# Designing a nanobody against a DUF3297 family protein

The target is a DUF3297 family protein from a Betaproteobacteria bacterium.

Target sequence: MTEPTEKPALPDHLSADPRSPHHHPAIFEHDIGIRLNDKERNDVEEYCISEGWVKVPVGNSRDRKGNPLTIKLKGKVEAYYR

Starting nanobody, numbered sequentially along the chain: QVQLQESGGGLVQAGGSLRLSCAASGSSFRIFNMGWYRQAPGKQRELVAAILDGGETYYANSVKGRFTISRDNAANTVYLQMNSLKPEDTAVYYCNVRVRLRGFGRDSYWGQGTQVTVSS

The predicted pose of the binder on its target:
């Protein structure tokens, strides 16, 4: 089945990591903005609106398993298409 | 393409100070994370300091209280103020910047490195 190229609804939980169960490839065909506490952030790797956090990378470092080293920032999360 | 220009390295006596700069230039990019890494002979490259899009900072334990990372977003420049330098800080220092592309697209760029040598 051929799916339309329309913008999907942005989910409550989204990850840029293709290995994540929260990854949605169709969404990443579009330009997405994330606000944390009403300020735009350009570094979000993963968000959860209902739990109120974003994950952002620390530099270009990786943890012991080879995943990007990230920290969780708490607050009001908004996601939108640009 | 992002091009990085590092400066400020050199030879300094223990207890001295240096200020490293890394200016990013190029077209059509937004830098969100900047950082400094270092690599001493025979050692793995390690994160020294990072500054995030929202201004949050992180430091390796070995440099806390002595080094300060800062950025000038208008100039696309990251700085590392290094005070109370020790011979153990001797290394090649590399800046790293991460840029946001469309969507969640990310690219990462490294400087050529600048030598910092701290004599006892």
């Amino acid at each position: 089945m051929t799916e339309p190229t329309e913008k999907p609804a942005l989910p409550d939980h989204l990850s840029a990591d293709p290995r994540s169960p929260h990854h949605h490839p169709a969404i990443f065909e579009h330009d997405i903005g994330i606000r944390l506490n009403d300020k735009e952030r350009n570094d979000v790797e993963e968000y959860c609106i209902s739990e109120g956090w974003v994950k952002v990378p620390v530099g270009n470092s990786r943890d012991r398993k080879g995943n990007p080293l990230t920290i969780k920032l708490k607050g009001k999360v908004e996601a939108y298409y640009r | 393409q992002v091009q990085l220009q590092e400066s400020g390295g050199g030879l300094v006596q223990a207890g001295g100070s240096l200020r490293l700069s890394c200016a990013a230039s190029g077209s059509s990019f937004r830098i969100f994370n900047m950082g400094w890494y270092r690599q001493a002979p025979g050692k793995q490259r390690e994160l020294v300091a990072a500054i995030l899009d929202g201004g949050e900072t992180y430091y390796a334990n070995s440099v806390k209280g002595r080094f300060t990372i800062s950025r000038d977003n208008a100039a696309n420049t990251v700085y590392l103020q290094m005070n109370s330098l020790k011979p153990e800080d001797t290394a090649v220092y590399y800046c790293n910047v991460r840029v946001r592309l469309r969507g969640f697209g990310r690219d990462s760029y490294w400087g050529q490195g600048t030598q910092v040598t701290v004599s006892s």

All structures and effects on binding described here are computed, not measured, and reflect how a structure prediction model judges the interface.

## R102Y

What happens when tyrosine replaces the binder's Arg102 in CDR3? The candidate is a poorer predicted binder, so the starting design remains the parent sequence. A positive charge gives way to an aromatic ring, but neither design docks reliably, so contacts cannot explain the result.

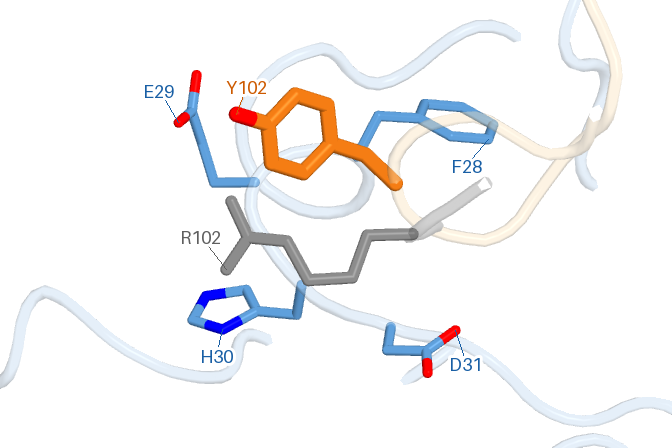
R102Y near target Phe28, Glu29, His30 and Asp31, with the old side chain gray, the new one orange and target residues blue. Throughout, dashed lines are the polar contacts of just the one model drawn; some don't hold up in repeat predictions, and the text doesn't count them.

## R100Y

How does the same replacement fare at Arg100, also in CDR3? It is disfavored by the calculation, and arginine stays. The binder's placement is uncertain with either residue.

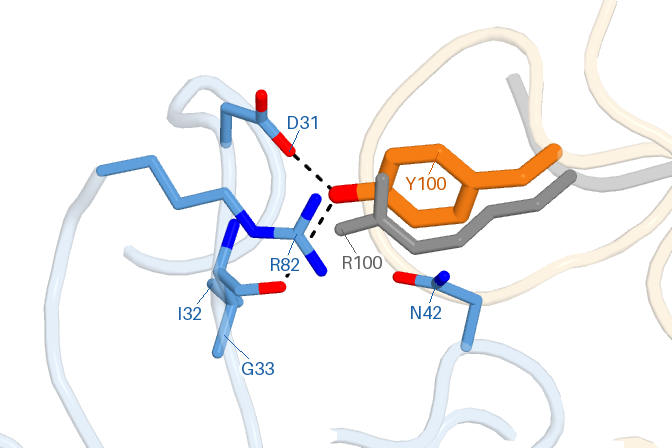
R100Y with target Asp31, Ile32, Gly33, Asn42 and Arg82.

## Y58I

Can isoleucine stand in for Tyr58 in the binder's CDR2? Predicted binding is reduced, and the replacement is dropped. The ring and hydroxyl are lost, but without a dependable model of the complex their role is unclear.

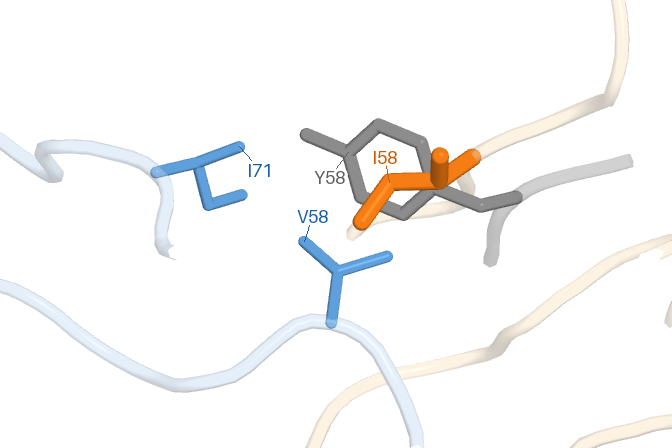
Y58I with target Val58 and Ile71.

## D53Y

What about exchanging the acidic Asp53 of CDR2 for a bulky, neutral tyrosine? This is computed to be unfavorable, so aspartate remains. Again, neither design settles convincingly on the target.

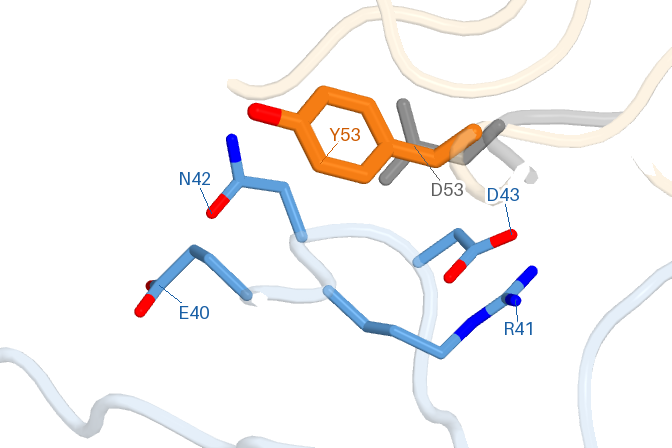
D53Y with target Glu40, Arg41, Asn42 and Asp43.

## L52F

Does phenylalanine suit the place of Leu52 in CDR2? The candidate is a poorer predicted binder and is set aside. Both side chains are hydrophobic, and the docking is too uncertain to show why the larger one fares worse.

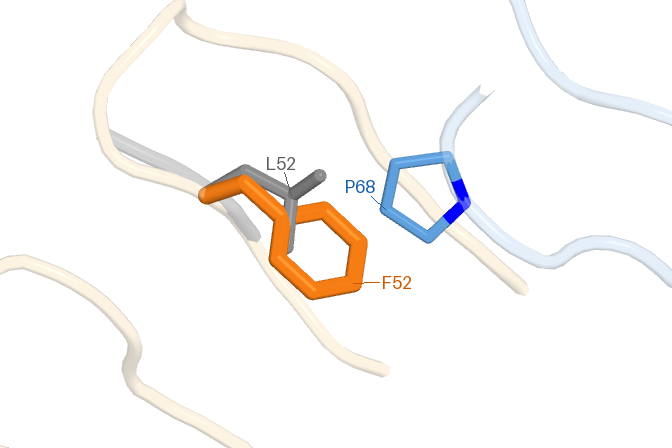
L52F near target Pro68, with the old binder laid onto the new pose.

## R98N

What follows when the binder's Arg98 in CDR3 becomes asparagine? The modelled interface improves greatly, and this candidate becomes the parent sequence.

The nanobody now adopts a credible position, in which Asn98 only grazes target Gly59 and Asn60. Such light contact seems too little to account for the gain. Possibly the long, charged arginine obstructs this arrangement, whereas a compact, neutral amide fits.

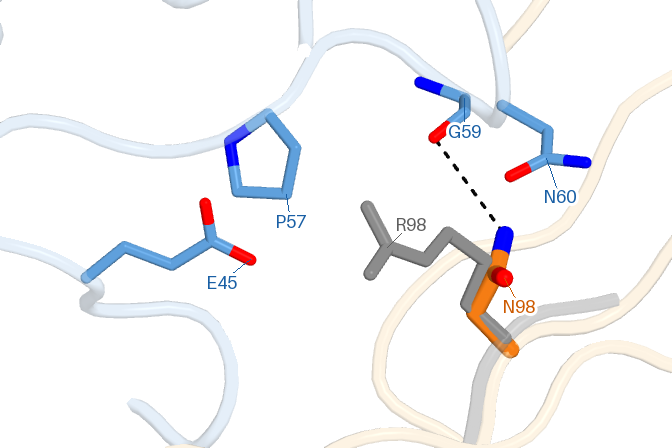
R98N with target Glu45, Pro57, Gly59 and Asn60.

## I31T

How does threonine compare with Ile31 in the binder's CDR1? Predicted binding is reduced, so isoleucine is retained. Neither residue touches the target consistently, and although binder Arg30 gains contact with target Asn42, that does not explain a loss. Isoleucine may help support the loop's shape.

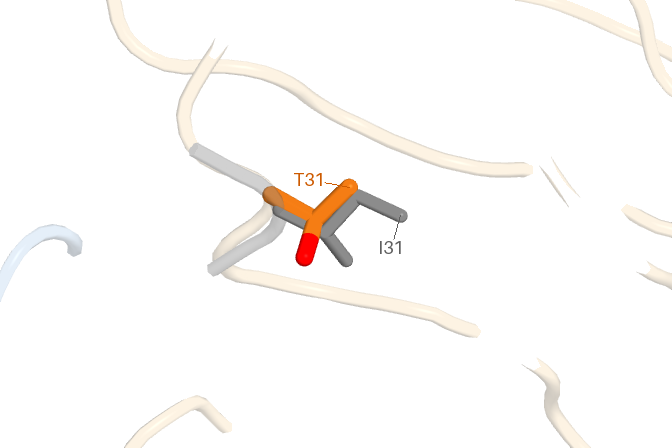
I31T, with no target residue close enough to be drawn.

## R100K

Can lysine take over from the binder's Arg100? The modelled interface deteriorates sharply, and the parent sequence stands.

Arg100 hydrogen-bonds to the backbone of target Asn42, Asp43 and Val44, lies against Asn42 and Asp43, and forms a salt bridge with Glu45. With lysine, the complex no longer has a reliable arrangement. Since the charge is preserved, what matters is probably arginine's flat guanidinium group, which can donate hydrogen bonds in several directions at once.

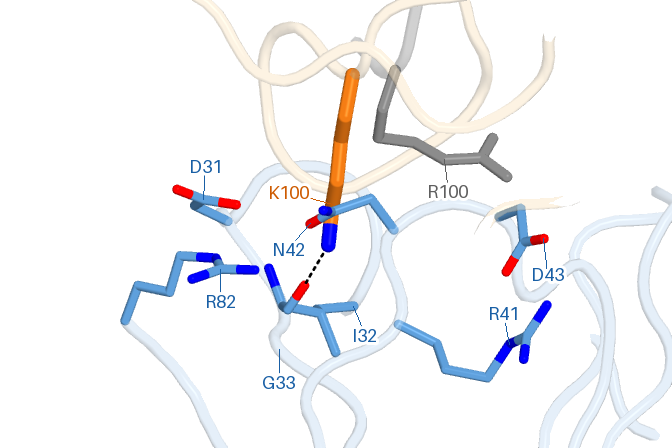
R100K with target Asp31, Ile32, Gly33, Arg41, Asn42, Asp43 and Arg82.

## G105L

What does a leucine do in place of Gly105 in CDR3? It is favored by the calculation and joins the parent sequence.

Neither residue makes lasting contact with the target. Elsewhere, the binder's framework Tyr37 gains a hydrogen bond to target Ser61, binder Leu52 meets target Ile71, and binder Arg100 shifts its packing from Asn42 to Glu45. The benefit looks indirect, perhaps because replacing a flexible glycine restrains the loop.

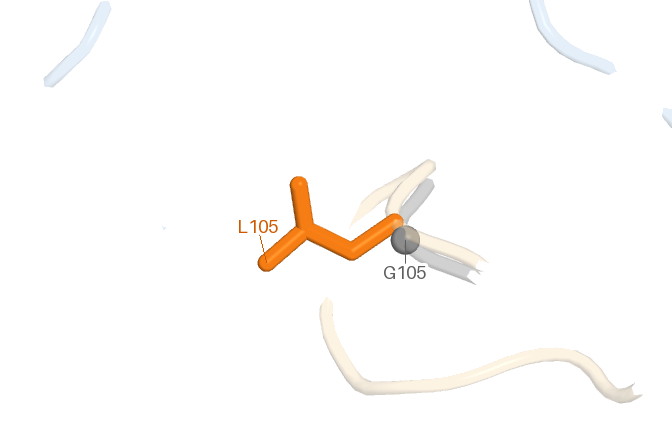
G105L, with no target residue near enough to appear.

## F104L

Is leucine a match for the neighboring Phe104 in CDR3? Predicted binding is greatly reduced, and phenylalanine is kept.

The ring sits in a largely hydrophobic patch formed by target Leu14, Ala16, Phe28, Ile32, Ile34, Val44, Glu45 and Tyr47. Leucine loses Ile32, Ile34, Val44 and Tyr47. Binder Asn33 also loses its hydrogen bond to the target's Gly59 backbone, and binder Arg100 moves its packing back to Asn42. In this parent sequence, the smaller side chain seems to leave the patch underfilled.

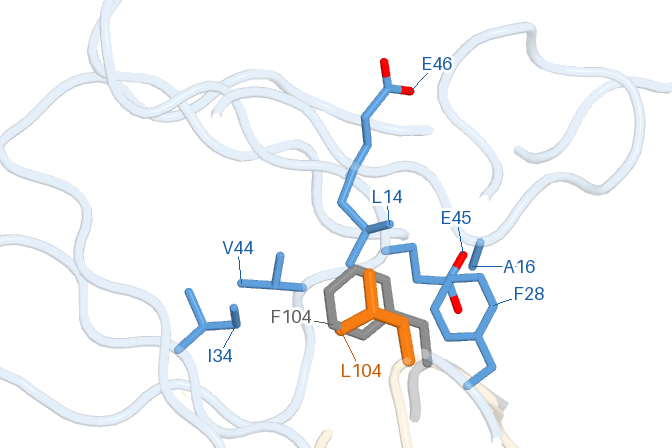
F104L with target Leu14, Ala16, Phe28, Ile34, Val44, Glu45 and Glu46.

## D53E

Does lengthening the binder's Asp53 to glutamate matter? Predicted binding is essentially unchanged, and aspartate stays.

Asp53 rests against target Asn42 and Asp43 and hydrogen-bonds to the Asn42 backbone. Glutamate keeps that bond, adds bonds to the Asn42 side chain and Asp43 backbone, and packs against Arg41 and Asn42. Both acids lie near the negative charge of Asp43, and glutamate's greater flexibility may offset its extra bonds.

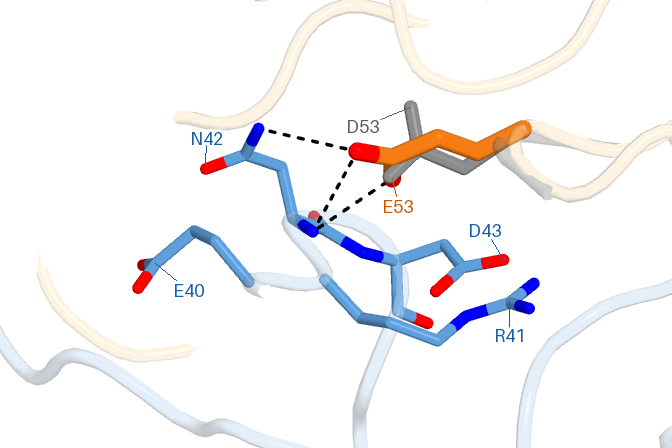
D53E with target Glu40, Arg41, Asn42 and Asp43.

## F32G

What if the binder's Phe32 in CDR1 becomes glycine? The candidate is a better predicted binder and takes over as the parent sequence.

Phenylalanine presses against target Asn42, Asp43 and Pro57, while glycine merely brushes Asn42 and Asp43. Binder Arg30 now reaches target Arg82, and the backbone of binder Asp53 hydrogen-bonds to target Asp43. Binder Arg100 regains packing with Asn42 but gives up its Asp43 backbone bond and its packing and salt bridge with Glu45. Removing a bulky ring from this mostly polar spot may let the loops settle more comfortably.

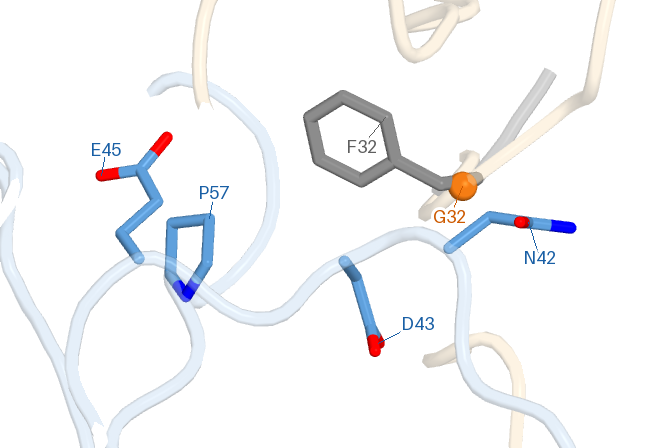
F32G with target Asn42, Asp43, Glu45 and Pro57.

## N98S

How does serine fare in place of the binder's Asn98? It is computed to be unfavorable, so asparagine remains.

The light contact with target Gly59 and Asn60 disappears. Binder Asn33 shifts its packing from target Gly59 to Asp43, and binder Ala50 loses target Val58. Taken with the arginine result, this suggests that position 98 suits an intermediate size, with serine too short to reach the target.

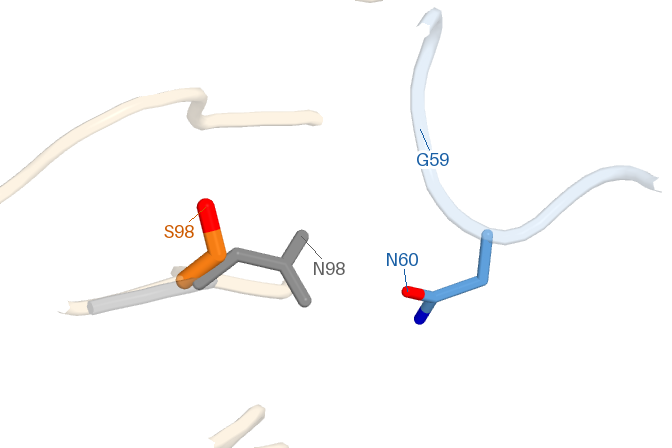
N98S with target Gly59 and Asn60.

## R102Q

What changes when glutamine replaces the binder's Arg102? The calculation finds little difference, and the parent sequence keeps arginine.

Arginine lies against target Glu29 and Asp31 without forming a salt bridge. Glutamine keeps the Asp31 contact and hydrogen-bonds to the Glu29 backbone. Binder Arg100 recovers its salt bridge with target Glu45, while binder Tyr37 loses its bonds to target Ser61. These changes may cancel, and positive charge seems dispensable at position 102.

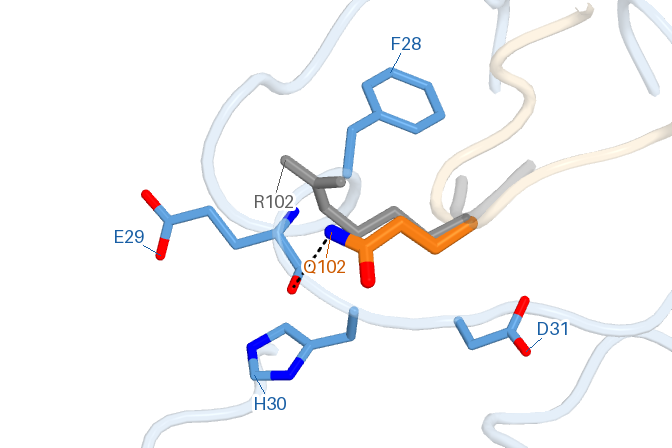
R102Q with target Phe28, Glu29, His30 and Asp31.

## S108Y

What does tyrosine bring in place of Ser108 in the binder's CDR3? The candidate is a much poorer predicted binder and is discarded.

Serine hydrogen-bonds to target Asn60, whereas tyrosine only packs against it. Binder Asn33 and Ala50 lose their packing with target Gly59 and Val58, respectively. Binder Arg106 gains contact with target Glu45 and moves away from the like charge of Arg62, evidently without compensating. The large ring probably disturbs the fit around the target's Val58 to Asn60 loop.

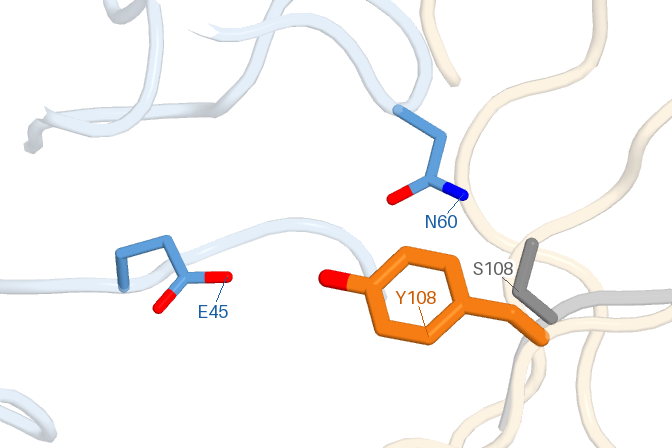
S108Y with target Glu45 and Asn60.

## F104L

How does leucine at binder position 104 fare now that the parent sequence carries Gly32? The modelled interface improves, and the replacement is kept.

Here Phe104 contacts target Leu14, Ala16, Phe28, Ile32, Ile34, Glu45 and Tyr47. Leucine keeps all but Tyr47 and adds Ser15, so this time it does reach Ile32 and Ile34. Binder Leu105 gains target Phe28 and binder Arg106 packs against Glu45, while binder Arg102 loses Asp31.

F32G is the only difference between the two backgrounds in which F104L is tried. It may let CDR3 sit so that leucine fills the patch, and it shows that a replacement's predicted effect can reverse with its context.

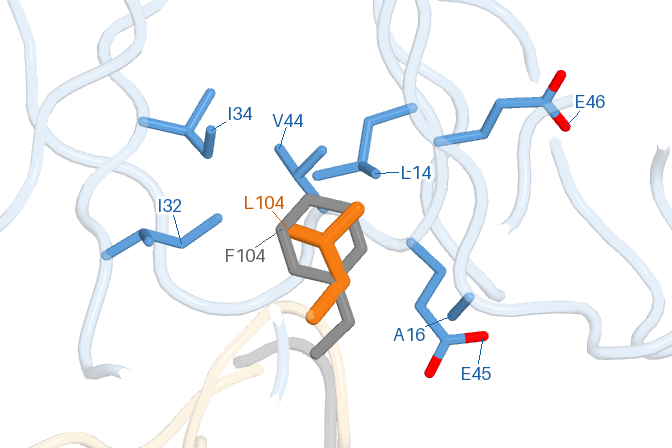
F104L with target Leu14, Ala16, Ile32, Ile34, Val44, Glu45 and Glu46.

## F32G+R98N+F104L+G105L

The best design overall combines these replacements. It is a far better predicted binder than the starting nanobody, and its interface is modelled with confidence.

Final sequence: QVQLQESGGGLVQAGGSLRLSCAASGSSFRIGNMGWYRQAPGKQRELVAAILDGGETYYANSVKGRFTISRDNAANTVYLQMNSLKPEDTAVYYCNVNVRLRGLLRDSYWGQGTQVTVSS

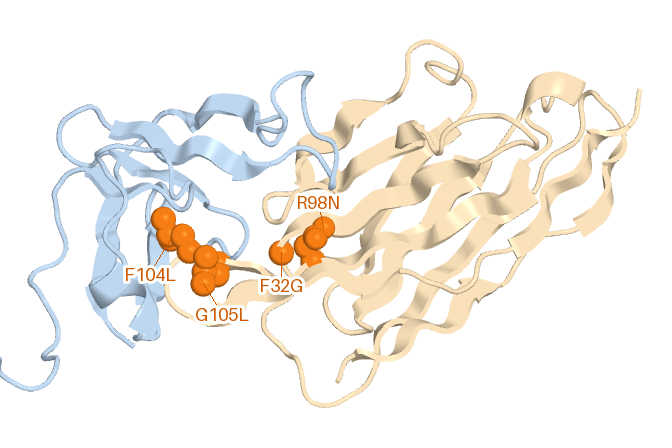
The final complex, with the target pale blue, the binder pale orange and side chains that differ from the start shown as orange spheres.

## What this target wants from a binder

The predictions favor a hydrophobic side chain at binder position 104 that reaches Ile32 and Ile34 in the target's patch around Leu14, Ala16 and Phe28. Phenylalanine is preferred when the binder has Phe32, and leucine when it has Gly32. Leu105 alongside is favored over glycine.

On the target's polar stretch from Asn42 to Glu45, the predictions favor arginine at binder position 100 for backbone hydrogen bonds, with glycine at 32 leaving room nearby. Either acid serves at 53, and arginine or glutamine at 102. Beside target Gly59 and Asn60, they favor modest polar side chains: asparagine at binder position 98 and the hydrogen-bonding serine at 108.

Other binder residues contribute in the final model, although they are never varied. Arg30, Glu56 and Arg106 form salt bridges with target Asp31, Arg41 and Glu45, respectively, while Asn33 hydrogen-bonds to the Pro57 backbone and Tyr37 to the Asn60 backbone and Ser61. Binder Leu52 and Tyr58 both pack against target Ile71.

The calculations argue most strongly against arginine at binder position 98, lysine at 100, tyrosine at 108, and Leu104 paired with Phe32. They also disfavor serine at 98 and threonine at 31. Tyrosine at 53, 100 or 102, phenylalanine at 52 and isoleucine at 58 are disfavored too, but only in a background that does not dock reliably.